# Fitting a minibinder to a mixed surface on NEURL4

How does a small protein cover exposed hydrophobic side chains while also satisfying the charges and hydrogen-bonding groups beside them? That is the problem at this site on human Neuralized-like protein 4 (NEURL4), where strands present leucine, isoleucine and tryptophan, and loops carry prolines and charges of both signs.

The target sequence is: TLEFLENHGKNILLSNGNRTATRVASYNQGIVVINQPLVPQLLVQVRIDFLNRQWTSSLVLGVITCAPERLNFPASACALKRAAWLLRGRGVFHNGLKICEKFGPNLDTCPEGTILGLRLDSSGGLHLHVNGVDQGVAVPDVPQPCHALVDLYGQCEQVTIVNP

We start from an 80-residue minibinder: SKYRVTIEVEGDPEALKRVALMIRWIAEKLGLKVEIEVKDGKLRITIEGLSEEFAKELAEYLKLLAEDWGLKVEVKIEES

Computed backbone of the complex, before any changes:
Amino acid sequence: TLEFLENHGKNILLSNGNRTATRVASYNQGIVVINQPLVPQLLVQVRIDFLNRQWTSSLVLGVITCAPERLNFPASACALKRAAWLLRGRGVFHNGLKICEKFGPNLDTCPEGTILGLRLDSSGGLHLHVNGVDQGVAVPDVPQPCHALVDLYGQCEQVTIVNP
Amino acid sequence: SKYRVTIEVEGDPEALKRVALMIRWIAEKLGLKVEIEVKDGKLRITIEGLSEEFAKELAEYLKLLAEDWGLKVEVKIEES
């Protein structure tokens, strides 16, 4: 069963059998990681449940390629300088470097109810799905094993894993 | 003023192949021209036409990328 890992950002409260993550303070310290690695044919899906429009930036979505159980998370995902492939706004970031200016929709504008998905294709390419629609390959070859990561940053205060 | 970053990477052949493909993809996305040479288990990658500040940033990024794949890497920045 897909759940958020017990090791998470300091401002996160897990609920709903660890399938819902809520940021209960501030605007950061909201990193959560899915407990199972991505494998071919697994589409990990999270729904944006609650946004606070007082902030200008929203969630970051991506993967980490290091073991997440004992990792010390920074205040925000974009501060990860190793083993991280991230989608923020319209950009793709790897280990702190913006490597693509525009991919897919602007995550900062996704409304409540949006379902965001991540999967690997057979070549190790990372795909973003938005409300069930494949947005294409964000990153062509992600090292495995890797785990899906969500940073409940800024606007984003709650997400739920909606995999069946 | 233009700068050039050169990295030389060695280690596991499969890791070298994957790193080379990744670096080529990244360079393409950033609009950079990359030259890649492969000889006897070593990979030499050259990227030209960079500002000094971006050359330093890219050099550090490429060094860490290679190290994450378990490869031995040397990096050089030159004014070109």

Every structure and every effect on binding here comes from calculation, not from measurement.

The binder meets the target with two helices. On helix 1, R18 forms a salt bridge with target D141, while M22, W25, I26 and L30 cover a patch that includes target W85, I99 and P140. On helix 2, F54, E57 and Y61 gather around target L97, Y61 hydrogen-bonds to target H94, and D68 pairs with target R82.

## F54L+D68E

We begin on helix 2 with F54L+D68E, and computed binding hardly moves. The smaller leucine loses touch with target L97. The longer glutamate trades the salt bridge to target R82 for hydrogen bonds to H94, N95 and the backbone of A83. Gains and losses may cancel, or both may be small. We keep the starting design.

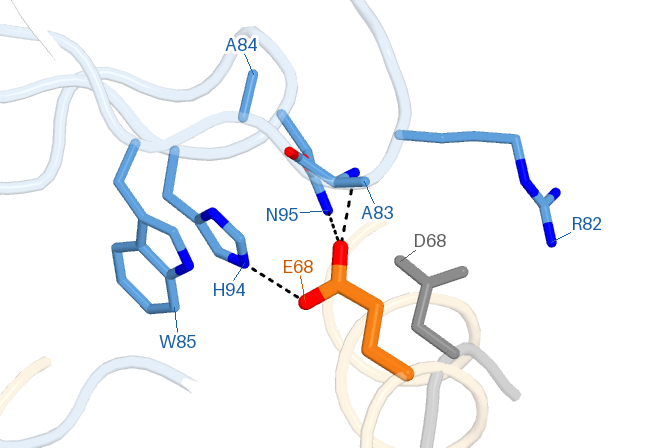
D68E is shown near target R82, A83, H94 and N95, with the old side chain gray, the new one orange and target residues blue. These views use one predicted model apiece and draw its polar contacts as dashes; a bond that most other predictions lack is treated as absent in the text.

## L21R+F54L

The variant L21R+F54L ranks about level with the start. Neither leucine nor arginine at position 21, on helix 1, holds a target contact here. Binder residues 54 and 57 let go of target L97, but new contacts, including a salt bridge from binder E67 to target R82, may compensate.

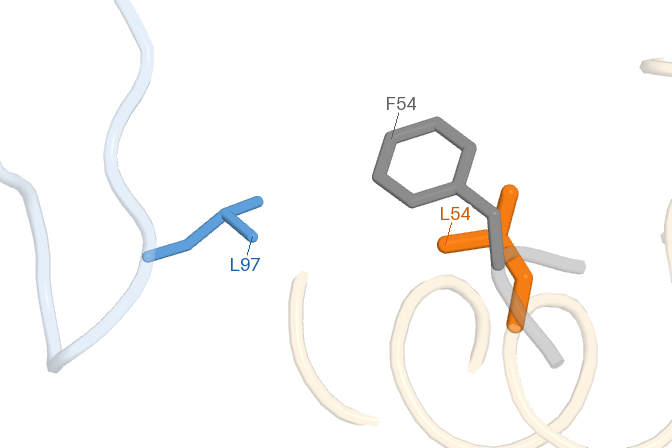
F54L is shown beside target L97.

## W25F+F54L

The calculation disfavors W25F+F54L. In the starting design, W25 spreads from helix 1 across target I99, A138, V139 and P140. The variant cannot be placed reliably, so we have no new contacts to inspect. Since F54L is tolerated in the earlier pairs, the likelier cause is that phenylalanine covers less of this patch than tryptophan does.

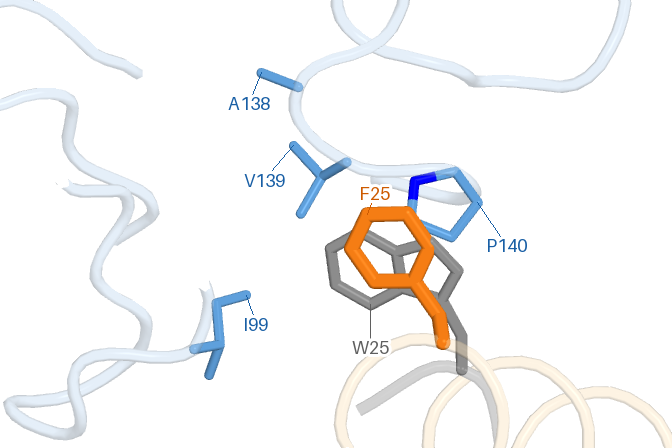
W25F is shown with target I99, A138, V139 and P140.

## F54L+S80T

With F54L+S80T, computed binding is essentially unchanged. The binder's last residue makes no lasting target contact as serine or threonine. Position 54 again gives up target L97, which suggests that its aromatic ring is dispensable.

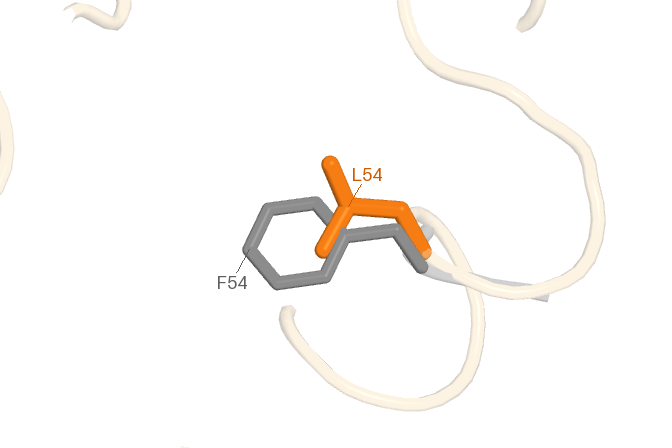
F54L is shown with the old binder laid onto the new pose and no target residue near enough to draw.

## I23L+F54L

I23L+F54L ranks slightly lower. Position 23, on helix 1, engages the target in neither form, yet its neighbors' contacts change: M22 loses target D141, W25 loses target V139, and K29 gains target C100. Binder residues 54 and 57 also leave target L97. Moving the side chain's branch point may alter how the helix sits.

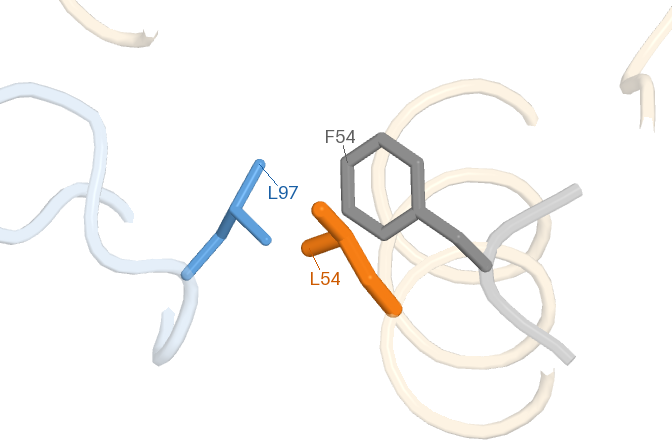
F54L is drawn with target L97.

## L30M+F54L

Computed binding goes up slightly with L30M+F54L. On helix 1, L30 touches only target I99, whereas the longer, flexible methionine reaches L97 too, and binder K29 also settles against I99. Methionine plausibly covers some of the surface that position 54 vacates. We carry both substitutions forward in the best design so far.

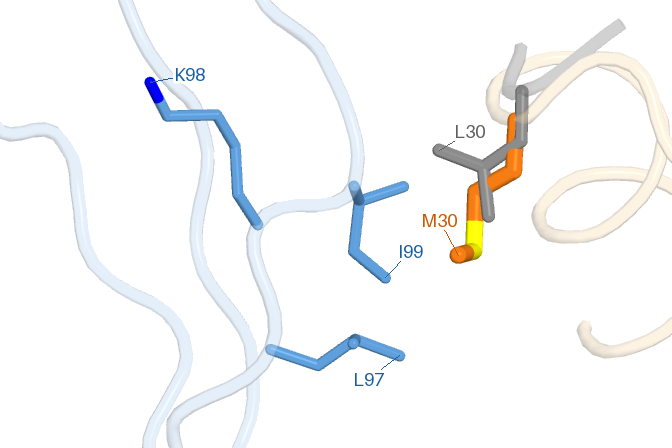
L30M is shown along target L97, K98 and I99.

## R18Y+M22L+M30L

Next comes R18Y+M22L+M30L, all on helix 1, and it roughly ties with the best design so far. Tyrosine replaces the salt bridge to target D141 with a hydrogen bond to that residue's backbone, and lies against D141 and P143. Binder L22 keeps target W85 but loses P140 and D141, L30 no longer reaches target L97, and W25 slips off target I99 and V139. The tyrosine may be offsetting this thinner packing.

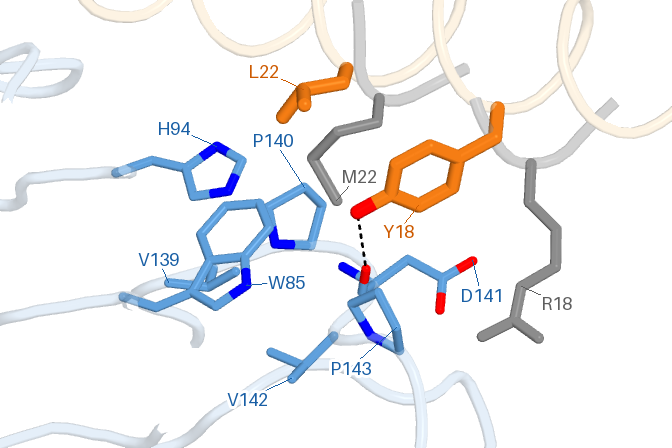
M22L and R18Y are shown with target W85, P140, D141 and P143.

## I26V+M30L

I26V+M30L is slightly disfavored by the calculation. The shorter valine on helix 1 still touches target I99, but position 30 loses target L97 and binder M22 loses target W85. Undoing the methionine could explain the drop by itself, so we cannot blame valine.

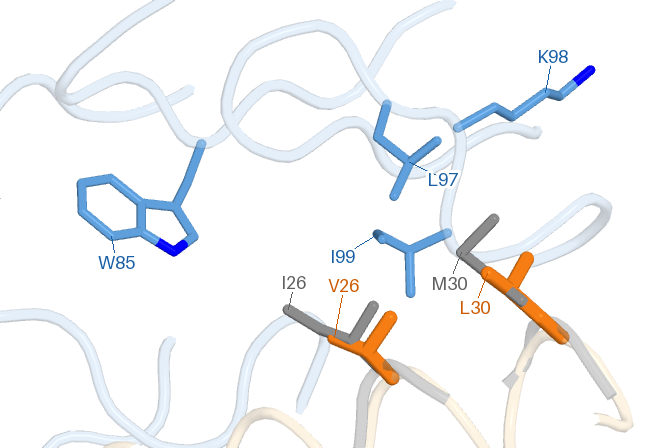
M30L and I26V appear with target W85, L97, K98 and I99.

## M22L+M30L

For M22L+M30L, computed binding goes down a little. Both leucines reach less of the target than the methionines do, with L22 left on W85 and L30 on I99. The same pair holds level when R18Y accompanies it, which points to a small benefit from the tyrosine.

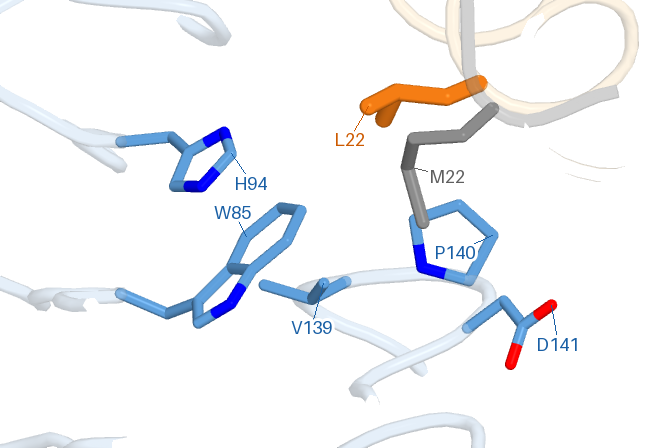
M22L is shown among target W85, H94, V139, P140 and D141.

## R18Y+M22L+L58M+D68E

Now take R18Y+M22L+L58M+D68E, which ranks far higher. Binder Y18 again hydrogen-bonds to the backbone of target D141 and rests against P143, while L22 sits on target W85. On helix 2, L58 only grazes target L97, but methionine makes fuller contact. E68 exchanges the salt bridge for packing against target R82 and A83, with hydrogen bonds to N95 and the A83 backbone.

Why such a large change? L58M is the newcomer, but Y18, L22 and E68 also meet M30 for the first time. The helices may fit better together, and no single substitution can claim the gain. All four go forward.

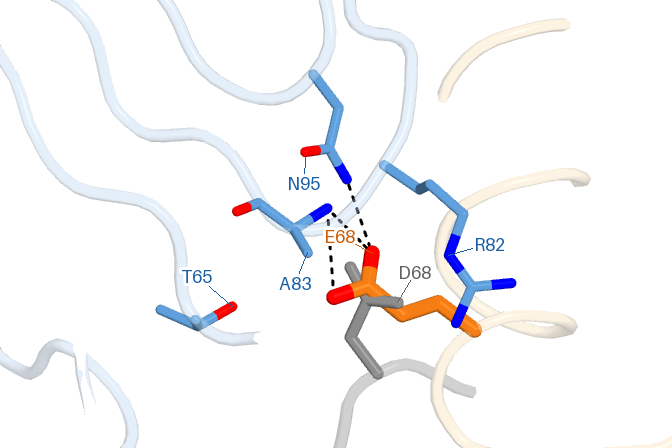
D68E is shown with target T65, R82, A83 and N95.

## E14R+L21R

The calculation slightly favors E14R+L21R, both on helix 1. Position 14 stays free of the target, but R21 forms a salt bridge with target D141, where leucine had no partner. Recall that the earlier R21 makes no such bridge while R18 is present. Tyrosine at 18 may have freed the carboxylate for another arginine. We keep both substitutions.

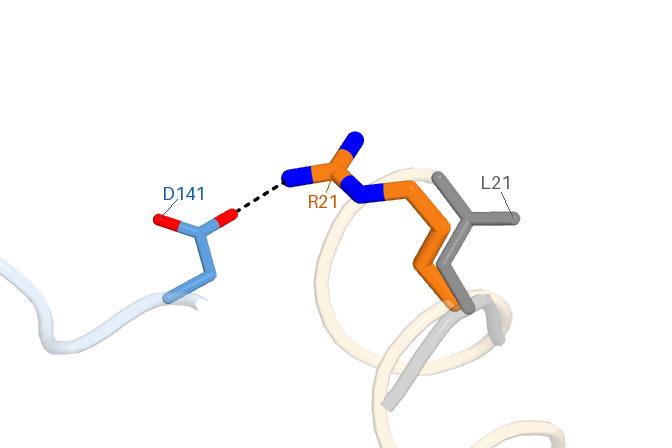
L21R is shown beside target D141.

## E57L

With E57L alone, computed binding goes down. Leucine might seem a natural partner for target L97, yet it only brushes the residue that glutamate lies against, and farther along helix 2, E68 loses contact with target R82. Perhaps glutamate suits this position because its methylenes can pack while its charged tip stays in water.

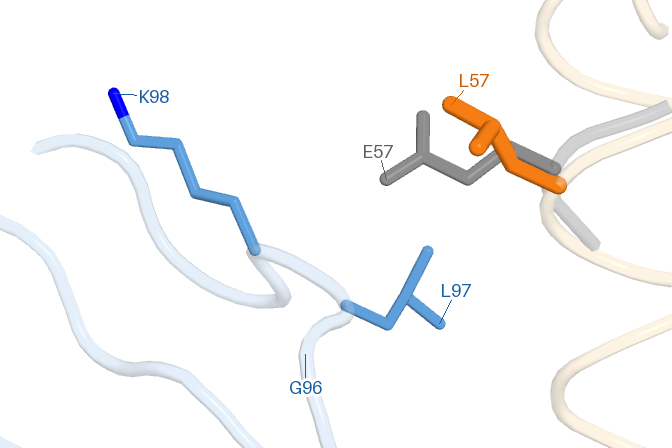
E57L is shown near target G96, L97 and K98.

## R14E+L54M

R14E+L54M leaves the ranking much as it is. Methionine at 54 skims target L97 just as leucine does, and position 14 has no stable partner with either charge. This suggests that R21, more than R14, supplies the earlier small gain. Neither substitution is kept.

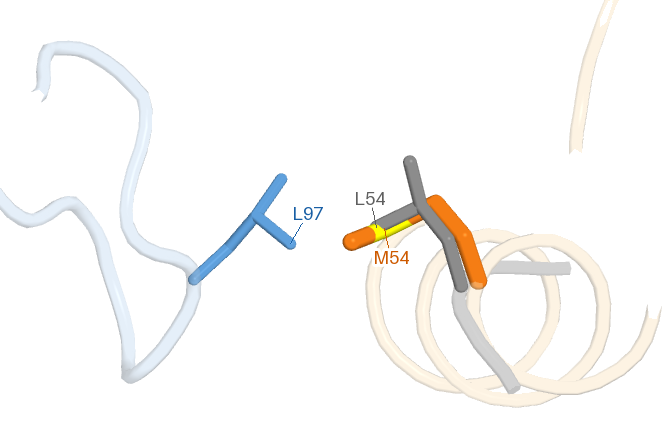
L54M is drawn beside target L97.

## S80K

The calculation is indifferent to S80K. Like serine, lysine at the binder's terminus finds no lasting partner on the target. Binder W25 regains target V139, without evident benefit, and we stay with serine.

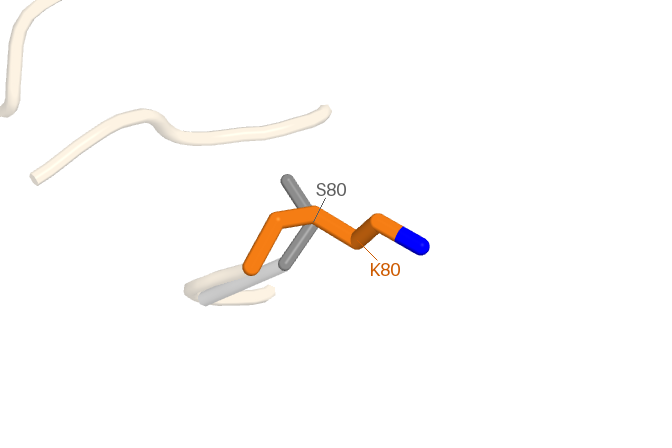
S80K is shown with no target residue close enough to draw.

## R14E+G31R+I47L

Computed binding goes up with R14E+G31R+I47L. These positions lie on helix 1, a loop and strand 3, respectively, and none holds a target contact before or after. Binder K29 returns to target I99, but the contacts do not really explain the gain. An indirect effect on the binder's fold is possible. This becomes the best design so far.

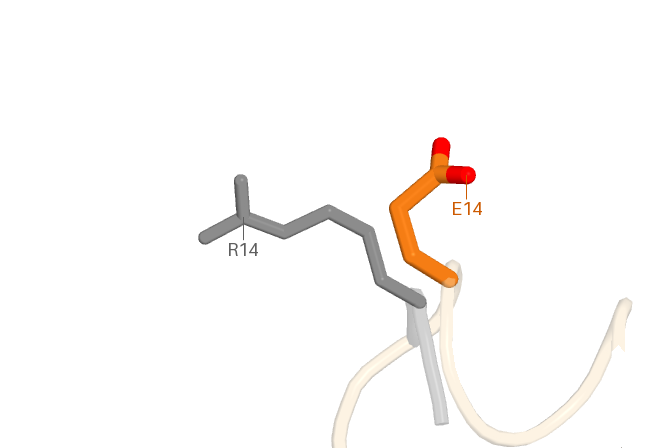
R14E is shown with no target residue within drawing distance.

## M58H

M58H ranks about the same. Histidine lies against target L97 as methionine does, so the position appears to accept a more polar side chain that keeps this contact. Elsewhere, binder K29 shifts from target I99 to C100, M30 adds target K98 and C100, and E68 loses its packing against target A83. We retain methionine.

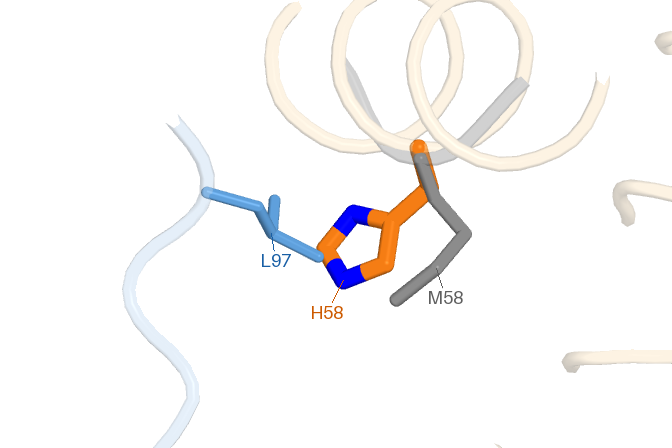
M58H is shown next to target L97.

## R18Y+L21R+M22L+L30M+G31R+I47L+F54L+L58M+D68E

These are the net substitutions in the overall best design, the one reached with R14E+G31R+I47L. It ranks far higher than the start, and its interface is predicted with confidence.

Its sequence is: SKYRVTIEVEGDPEALKYVARLIRWIAEKMRLKVEIEVKDGKLRITLEGLSEELAKEMAEYLKLLAEEWGLKVEVKIEES

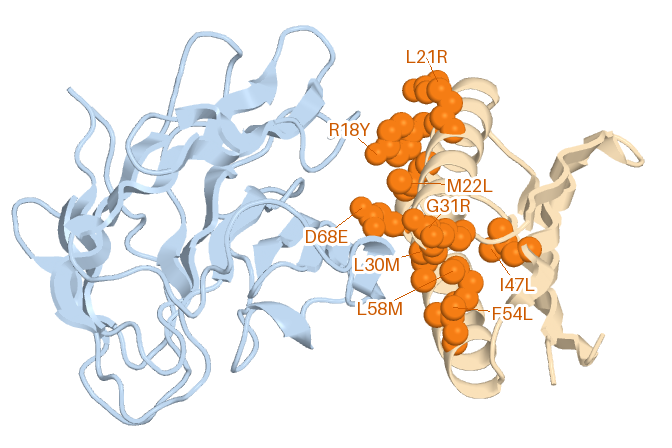
The whole final complex is shown with the target pale blue, the binder pale orange and side chains that differ from the start as orange spheres.

So what does this target want? The predictions favor broad nonpolar coverage. Binder W25 spans target W85, I99, V139 and P140, supported by L22, I26 and K29. A flexible M30 bridges target L97 and I99, while binder E57, M58 and Y61 surround L97, with histidine an acceptable alternative at 58.

Around that patch, they favor side chains that both pack and hydrogen-bond: Y18 at target D141 and P143, Y61 at target H94, and E68 at target A83 and N95. Binder W69 also covers P143, and with tyrosine at 18, R21 supplies the countercharge to target D141. Several of these choices are favored only as part of a combination.

The predictions argue against leucine at binder position 57 and, less directly, against shrinking W25, returning to leucine at 30 or placing leucine at 23. The substitutions tried at 14, 54 and 80 appear to matter little. For computed binding, a side chain's reach and its neighbors seem to count for more than hydrophobicity alone.